Q: The target is a class I glutamine amidotransferase from Parvibaculaceae, and the starting design is a 76-residue minibinder.

Target: MKIGILKTGHIPRRLADRHPDYDVMFMNLLAGLGLDFDVYDVERGMFPPSVGAADGWLITGSACGAYEDHAWIPPLEDFIRDARAQSVRTIGICFGHQVLAQAMGARVEKFSGGRSMGAVDYDLPDIGRTLTLLAFHGDQVMTVPDGARVIASSSFCRIAGLAYDDDHGRPWAMSLQPHPEFDARYEVDLIDAYSDGLPGDAVEAAKASLSLPLANQTVADRMAAFFKTGLFDAA

Starting design: DDLERKLKEYKKFLENLIKNYGDEELYKIAVKFFKEKFKEYKEEGELSDEEIMRKIQREAIPLVLKYLKEKRKKKQ

Predicted structure:
Amino acid sequence: MKIGILKTGHIPRRLADRHPDYDVMFMNLLAGLGLDFDVYDVERGMFPPSVGAADGWLITGSACGAYEDHAWIPPLEDFIRDARAQSVRTIGICFGHQVLAQAMGARVEKFSGGRSMGAVDYDLPDIGRTLTLLAFHGDQVMTVPDGARVIASSSFCRIAGLAYDDDHGRPWAMSLQPHPEFDARYEVDLIDAYSDGLPGDAVEAAKASLSLPLANQTVADRMAAFFKTGLFDAA
Amino acid sequence: DDLERKLKEYKKFLENLIKNYGDEELYKIAVKFFKEKFKEYKEEGELSDEEIMRKIQREAIPLVLKYLKEKRKKKQ
């Protein structure tokens, strides 16, 4: 099953010696789950020829806000709406969660309550569980688009995951605000790279939380199941 | 047995503390906290073992922060 990765950002250049870029992080996360990957660097203007170029689409994170005036964002939103029209399964992570929601009519804003970072607990009501995942974002989805439902939330981020059905009730997209593709080592380096102006106590708390076990593989299995079936569980 | 498997899985936090900080005293503090709180919450009977484990791990974070701040002050 071929997945097109829509690469919307890059890790900070000074971290490239120590960490893979976001596309490779996702390939590593989803390894051995029956998926093959093509990468399209949409931030740099390299778009797929059509929604039909892959069996499903994965939108990565970005340092950009979805509401910012970048030439590659409107074509990406058009691509997302084409994926809905053709019912091609699409997953958005972090920025991908936000731009997917924005393309579908939701409001995305810089959150006045600040930034979420570190290991955060997310409630997933569909499975009756709390999953600990890595967060790094200052923007949030503020409204639920028509045809979507909330599938993950945290105390800080009410709309931390969405599931989308088309007009015929067919599942075509899901999204998550947290990063199943990050490991604790990358999260520390990312916090340090962007911590200017953040309260020192908040940075220390985020770093201490990185000793918590992460549910990255549980999310990977759910992502693969969604690409294959449109359901969140293989079982 | 199933309890031992669950404790092994939740020991990941403690192993991560050693990996991240390399501090035997912090590890001992966390182990003591875990044992005391597990007994306490188990006796209360309100939470499943998994819920207790998650609660204790999260509650240990302020303890870790306090220890690290105090260690930093002694070093300075």

How does the binder sit?

A: Structures and outcomes here are computed, not measured, with each effect reflecting how a prediction model rates the interface. Residues numbered above 76 in what follows are the target's.

On binder helix 1, K12, F13, N16 and L17 cover target S211 to P213, and loop residue N20 hydrogen-bonds to S211. On helix 3, Q57, I61 and L65 lie along the target's E204 to P213 stretch, and R72 pairs with E204. R54 and R58 reach strand residues T130, A119 and D121.

Q: Each step mutates the template, meaning the best design so far. What does F13K do?

A: F13 rests against target S211, L212 and P213. The predicted effect is strongly negative, and the binder has no reliable placement. A charge probably suits this largely nonpolar patch poorly.

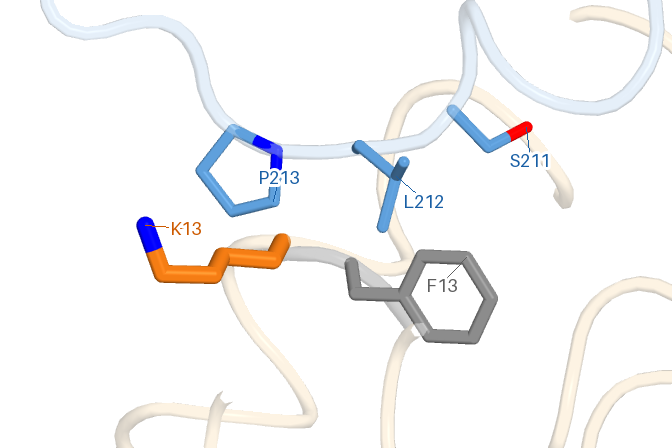
F13K overlaid on the earlier pose by S211, L212 and P213, with the old side chain gray, the new orange and target residues blue. These views use one predicted model apiece and draw its polar contacts as dashes; the text counts only contacts that most of the models share.

Q: And N20T, at the residue that hydrogen-bonds to target S211?

A: The predicted effect is neutral, so the template stays. T20 makes no lasting contact, N16 loses its bond to the S211 backbone, and K12 and F13 leave P213, while L17 gains A208. The N20 bond appears dispensable.

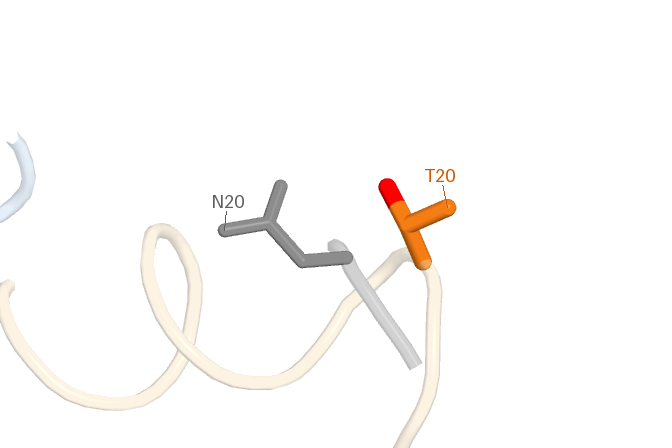
N20T, with the old binder overlaid on the new pose.

Q: What about G22P?

A: G22 lies in a loop, with no stable target contact. Here the predicted effect is positive, and G22P joins the template. Proline makes no stable contact either, but L17 gains target A208, N16 trades its S211 backbone bond for another to that serine, and K12 and F13 leave P213. A stiffer loop may help position helix 1.

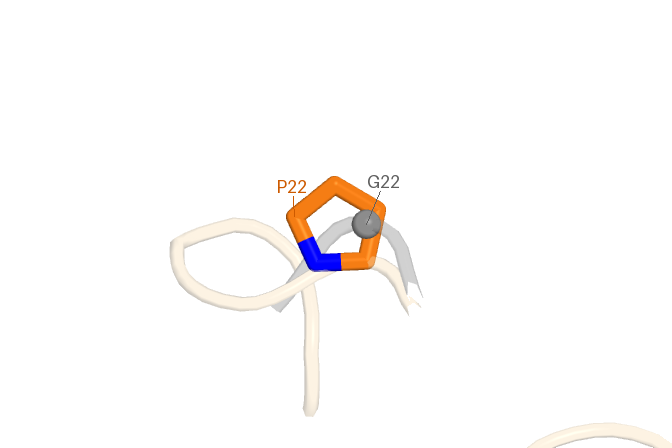
G22P, with the old binder overlaid on the new pose.

Q: How do L17Y and E51A fare together?

A: L17 touches target A208 and S211, while E51 has no regular partner. The pair has a strongly negative predicted effect, leaving the pose uncertain. Tyrosine may be too bulky here, though neither mutation is isolated.

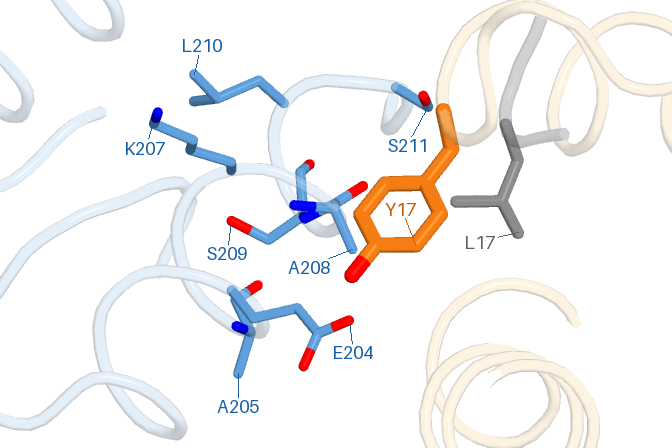
L17Y overlaid on the earlier pose, near target residues including A208 and S211.

Q: What happens with F13L and L17A?

A: Between them, the old residues cover target A208, S211 and L212. The predicted effect is again strongly negative, with no dependable pose. Shrinking both plausibly hollows out the contact face of helix 1, but their shares cannot be separated.

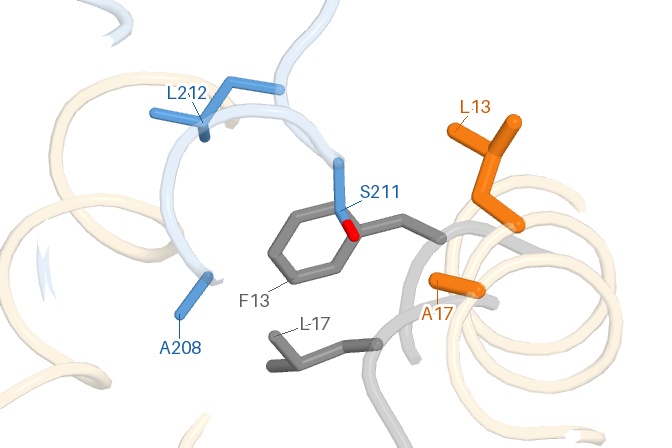
F13L and L17A overlaid on the earlier pose by target A208, S211 and L212.

Q: And R54D?

A: R54 holds no steady target contact in this template. The predicted effect is strongly negative, and the binder cannot be placed with confidence. No lost contact of R54 explains that, though aspartate might be repelled by target D121.

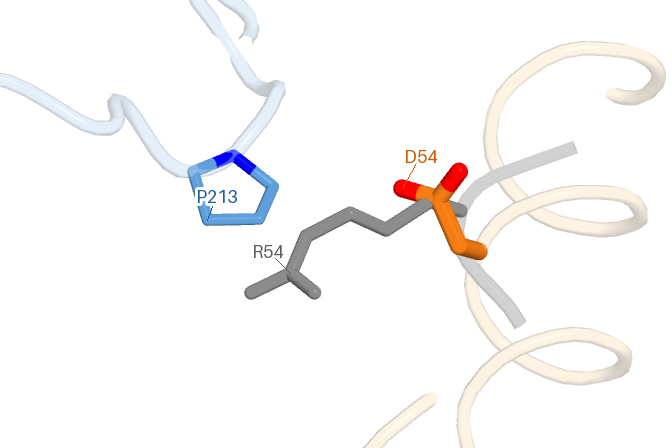
R54D, shown with target P213.

Q: What does F13M do, where the ring meets target S211 and L212?

A: Its predicted effect is positive, and it is carried forward. M13 keeps both contacts. Elsewhere, E50 forms a salt bridge with target R129, and R54 pairs with D121 and touches T130, while N16 loses its S211 hydrogen bond. Flexible, nonpolar methionine may let helix 3 settle against the strands.

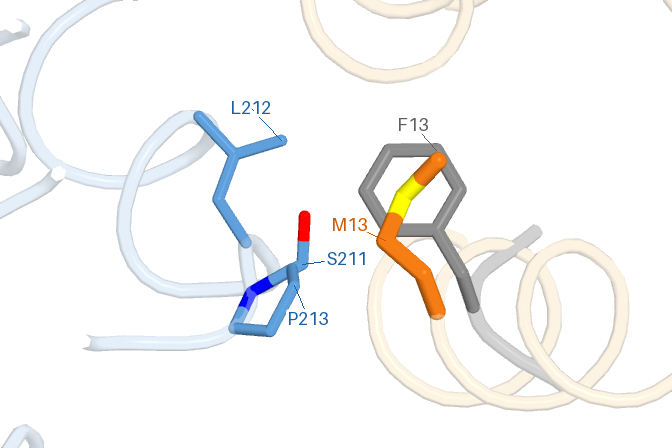
F13M beside target S211, L212 and P213.

Q: How about L17D with R54P?

A: L17 sits against target A208 and S211, and R54 now engages D121 and T130. This step is strongly negative in the prediction, and no clear pose emerges. Burying a charge or putting proline inside a helix could each be responsible.

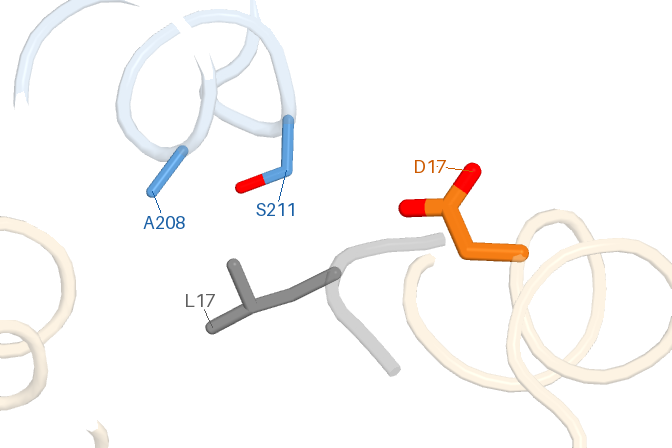
L17D overlaid on the earlier pose by target A208 and S211.

Q: What comes of E50F?

A: E50 pairs with target R129. A large negative effect is predicted, with the binder's position unresolved. Phenylalanine cannot form that salt bridge, which may help secure this end of helix 3.

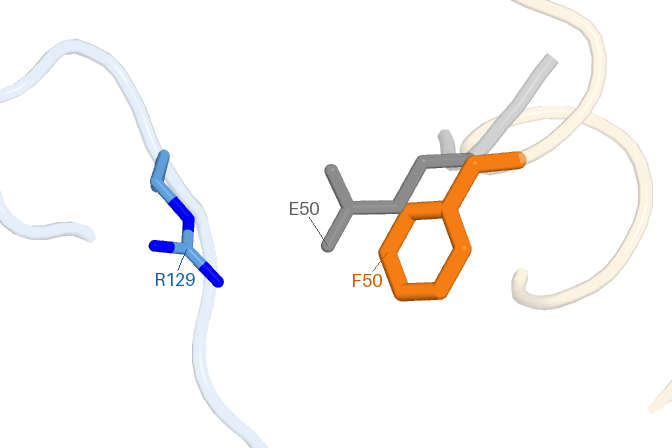
E50F beside target R129.

Q: And E51Q together with I61R?

A: E51 only grazes target G128, whereas I61 nestles among A208, S209 and L212. The predicted effect is strongly negative, without a trustworthy pose. A long, charged arginine seems a poor fit for that site, although E51Q cannot be cleared.

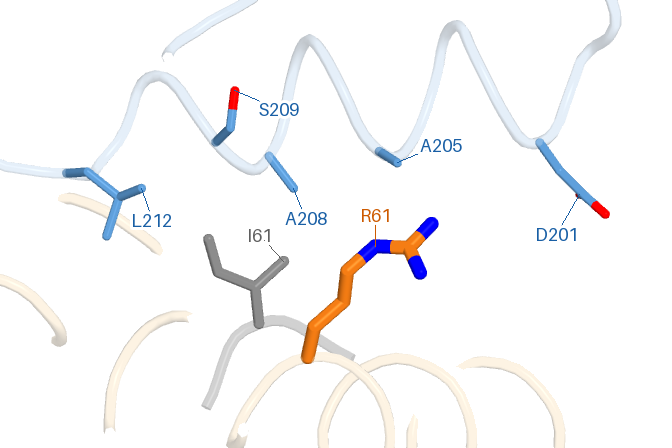
I61R overlaid on the earlier pose, near target residues including A208, S209 and L212.

Q: What does Q57M do?

A: Q57 leans on target P213. The mutation's predicted effect is strongly negative. M57 touches both L212 and P213, but R54 loses its salt bridge to D121 and hydrogen-bonds to the T130 backbone. The added packing may not repay that trade.

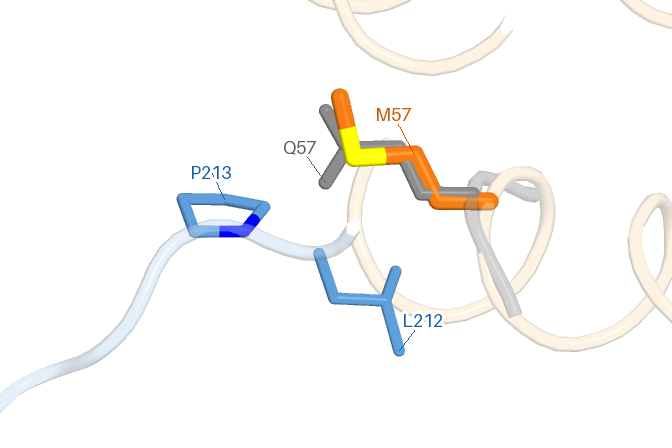
Q57M beside target L212 and P213.

Q: And R72H, at the salt bridge to target E204?

A: The predicted effect is negative. H72 has no lasting contact, L65 slips off E204, and R58 loses its packing against D121. Histidine, shorter and mostly uncharged, is probably a poor partner for the glutamate.

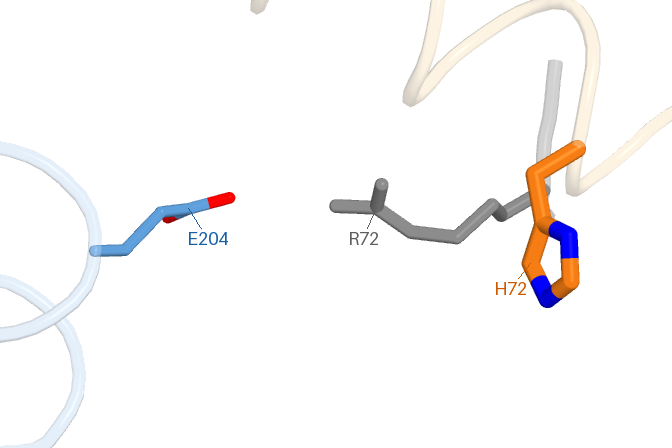
R72H, shown with target E204.

Q: What about K12E with N16K?

A: K12 has no stable contact by now, and N16 touches target S211. Together they have a positive predicted effect, and both enter the template. K16 still touches S211 and E12 stays free, so the contacts do not explain the gain. Opposite charges a turn apart might steady helix 1, but neither mutation can be credited alone.

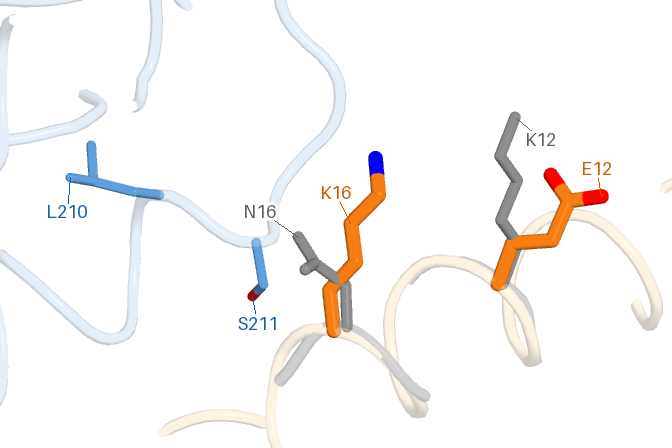
K12E and N16K, shown with target L210 and S211.

Q: How does Q57M behave on this template, where Q57 still meets target P213?

A: A negative effect is predicted. Methionine again adds L212, and K69 pairs with target E204, but I61 loses S209. The losses differ between the two backgrounds, suggesting that methionine disturbs the seating of helix 3 more generally.

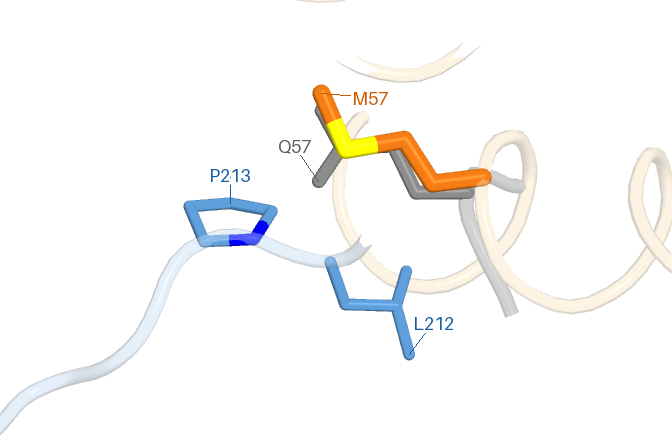
Q57M with target L212 and P213.

Q: And Y21W with I61A?

A: Loop residue Y21 has no regular target partner, and I61 contacts A208, S209 and L212. The predicted effect is strongly negative, and the pose becomes unreliable. Alanine likely leaves a gap at the interface, though tryptophan could also disturb the loop.

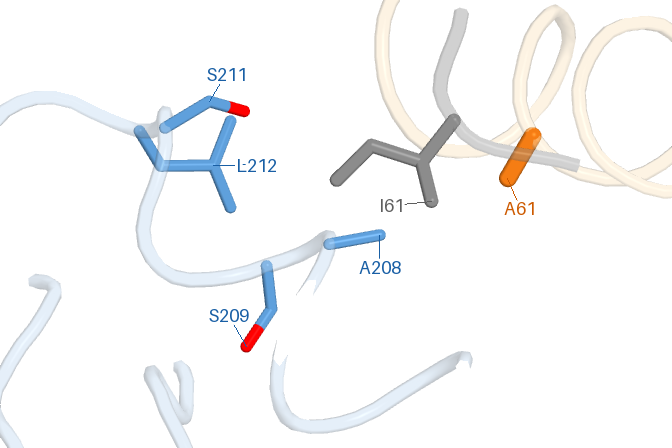
I61A overlaid on the earlier pose by target A208, S209, S211 and L212.

Q: What do L3Y and E25K do together?

A: Neither old residue steadily touches the target. The pair's predicted effect is negative. The new residues make no stable contact either, yet E50 loses its bridge to target R129, so the cause is presumably indirect.

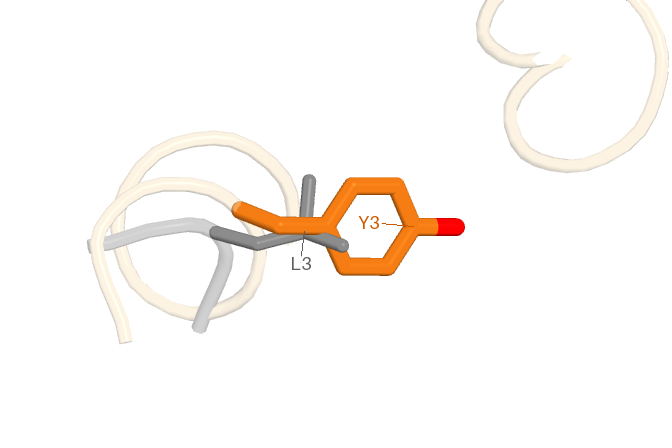
L3Y, with no target residue near enough to draw.

Q: And E25K alone?

A: E25 is on helix 2, without a target partner. The predicted effect is neutral, and the template is unchanged. K25 finds no partner either. This points to L3Y, alone or in combination, as the liability in the previous step.

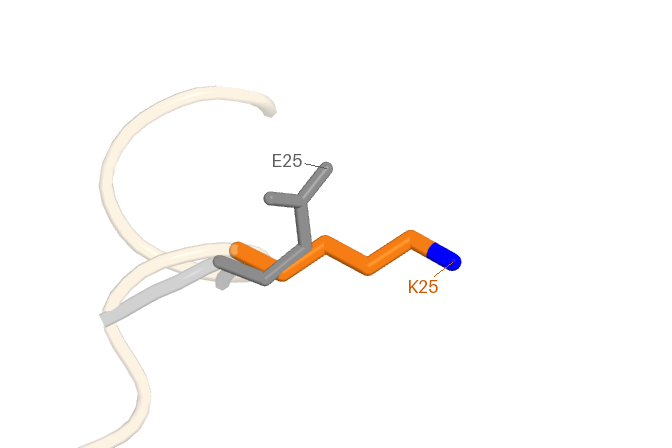
E25K, with no target residue near enough to draw.

Q: Which design comes out best?

A: The one carrying K12E, F13M, N16K and G22P. Relative to the start, the predicted effect is strongly positive, and the interface is modelled with confidence. In this model K69 pairs with target D201, and the R72 bridge to E204 is absent.

Final design: DDLERKLKEYKEMLEKLIKNYPDEELYKIAVKFFKEKFKEYKEEGELSDEEIMRKIQREAIPLVLKYLKEKRKKKQ

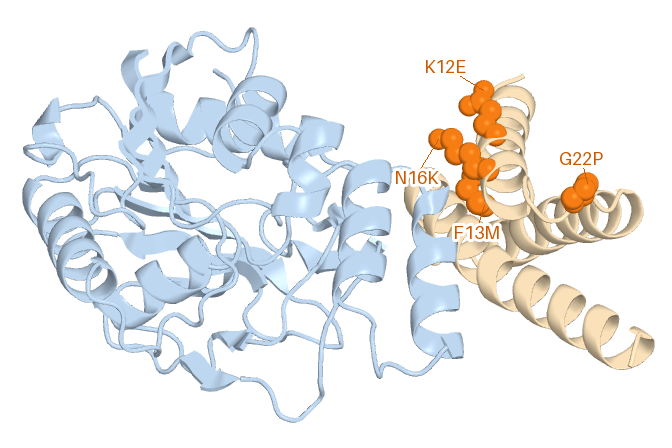
The final complex, with the target pale blue, the binder pale orange and side chains that differ from the start as orange spheres.

Q: What does this target want from a binder?

A: The predictions favor medium-sized nonpolar side chains against the target's E204 to L212 surface: M13 and L17 from helix 1, and I61 and L65 from helix 3. The evidence for 17 and 61 comes from paired mutations, and for 65 from contacts alone. Around them, they favor complementary charges, with E50 facing target R129, R54 and R58 facing D121, and K69 and R72 toward D201 and E204. They also prefer glutamine at 57, proline at 22 and the E12 and K16 pair.

They disfavor lysine at 13, phenylalanine at 50, aspartate at 54, methionine at 57 and histidine at 72. Less certainly, they argue against tyrosine at 3 and against charges or large size changes at 17 and 61.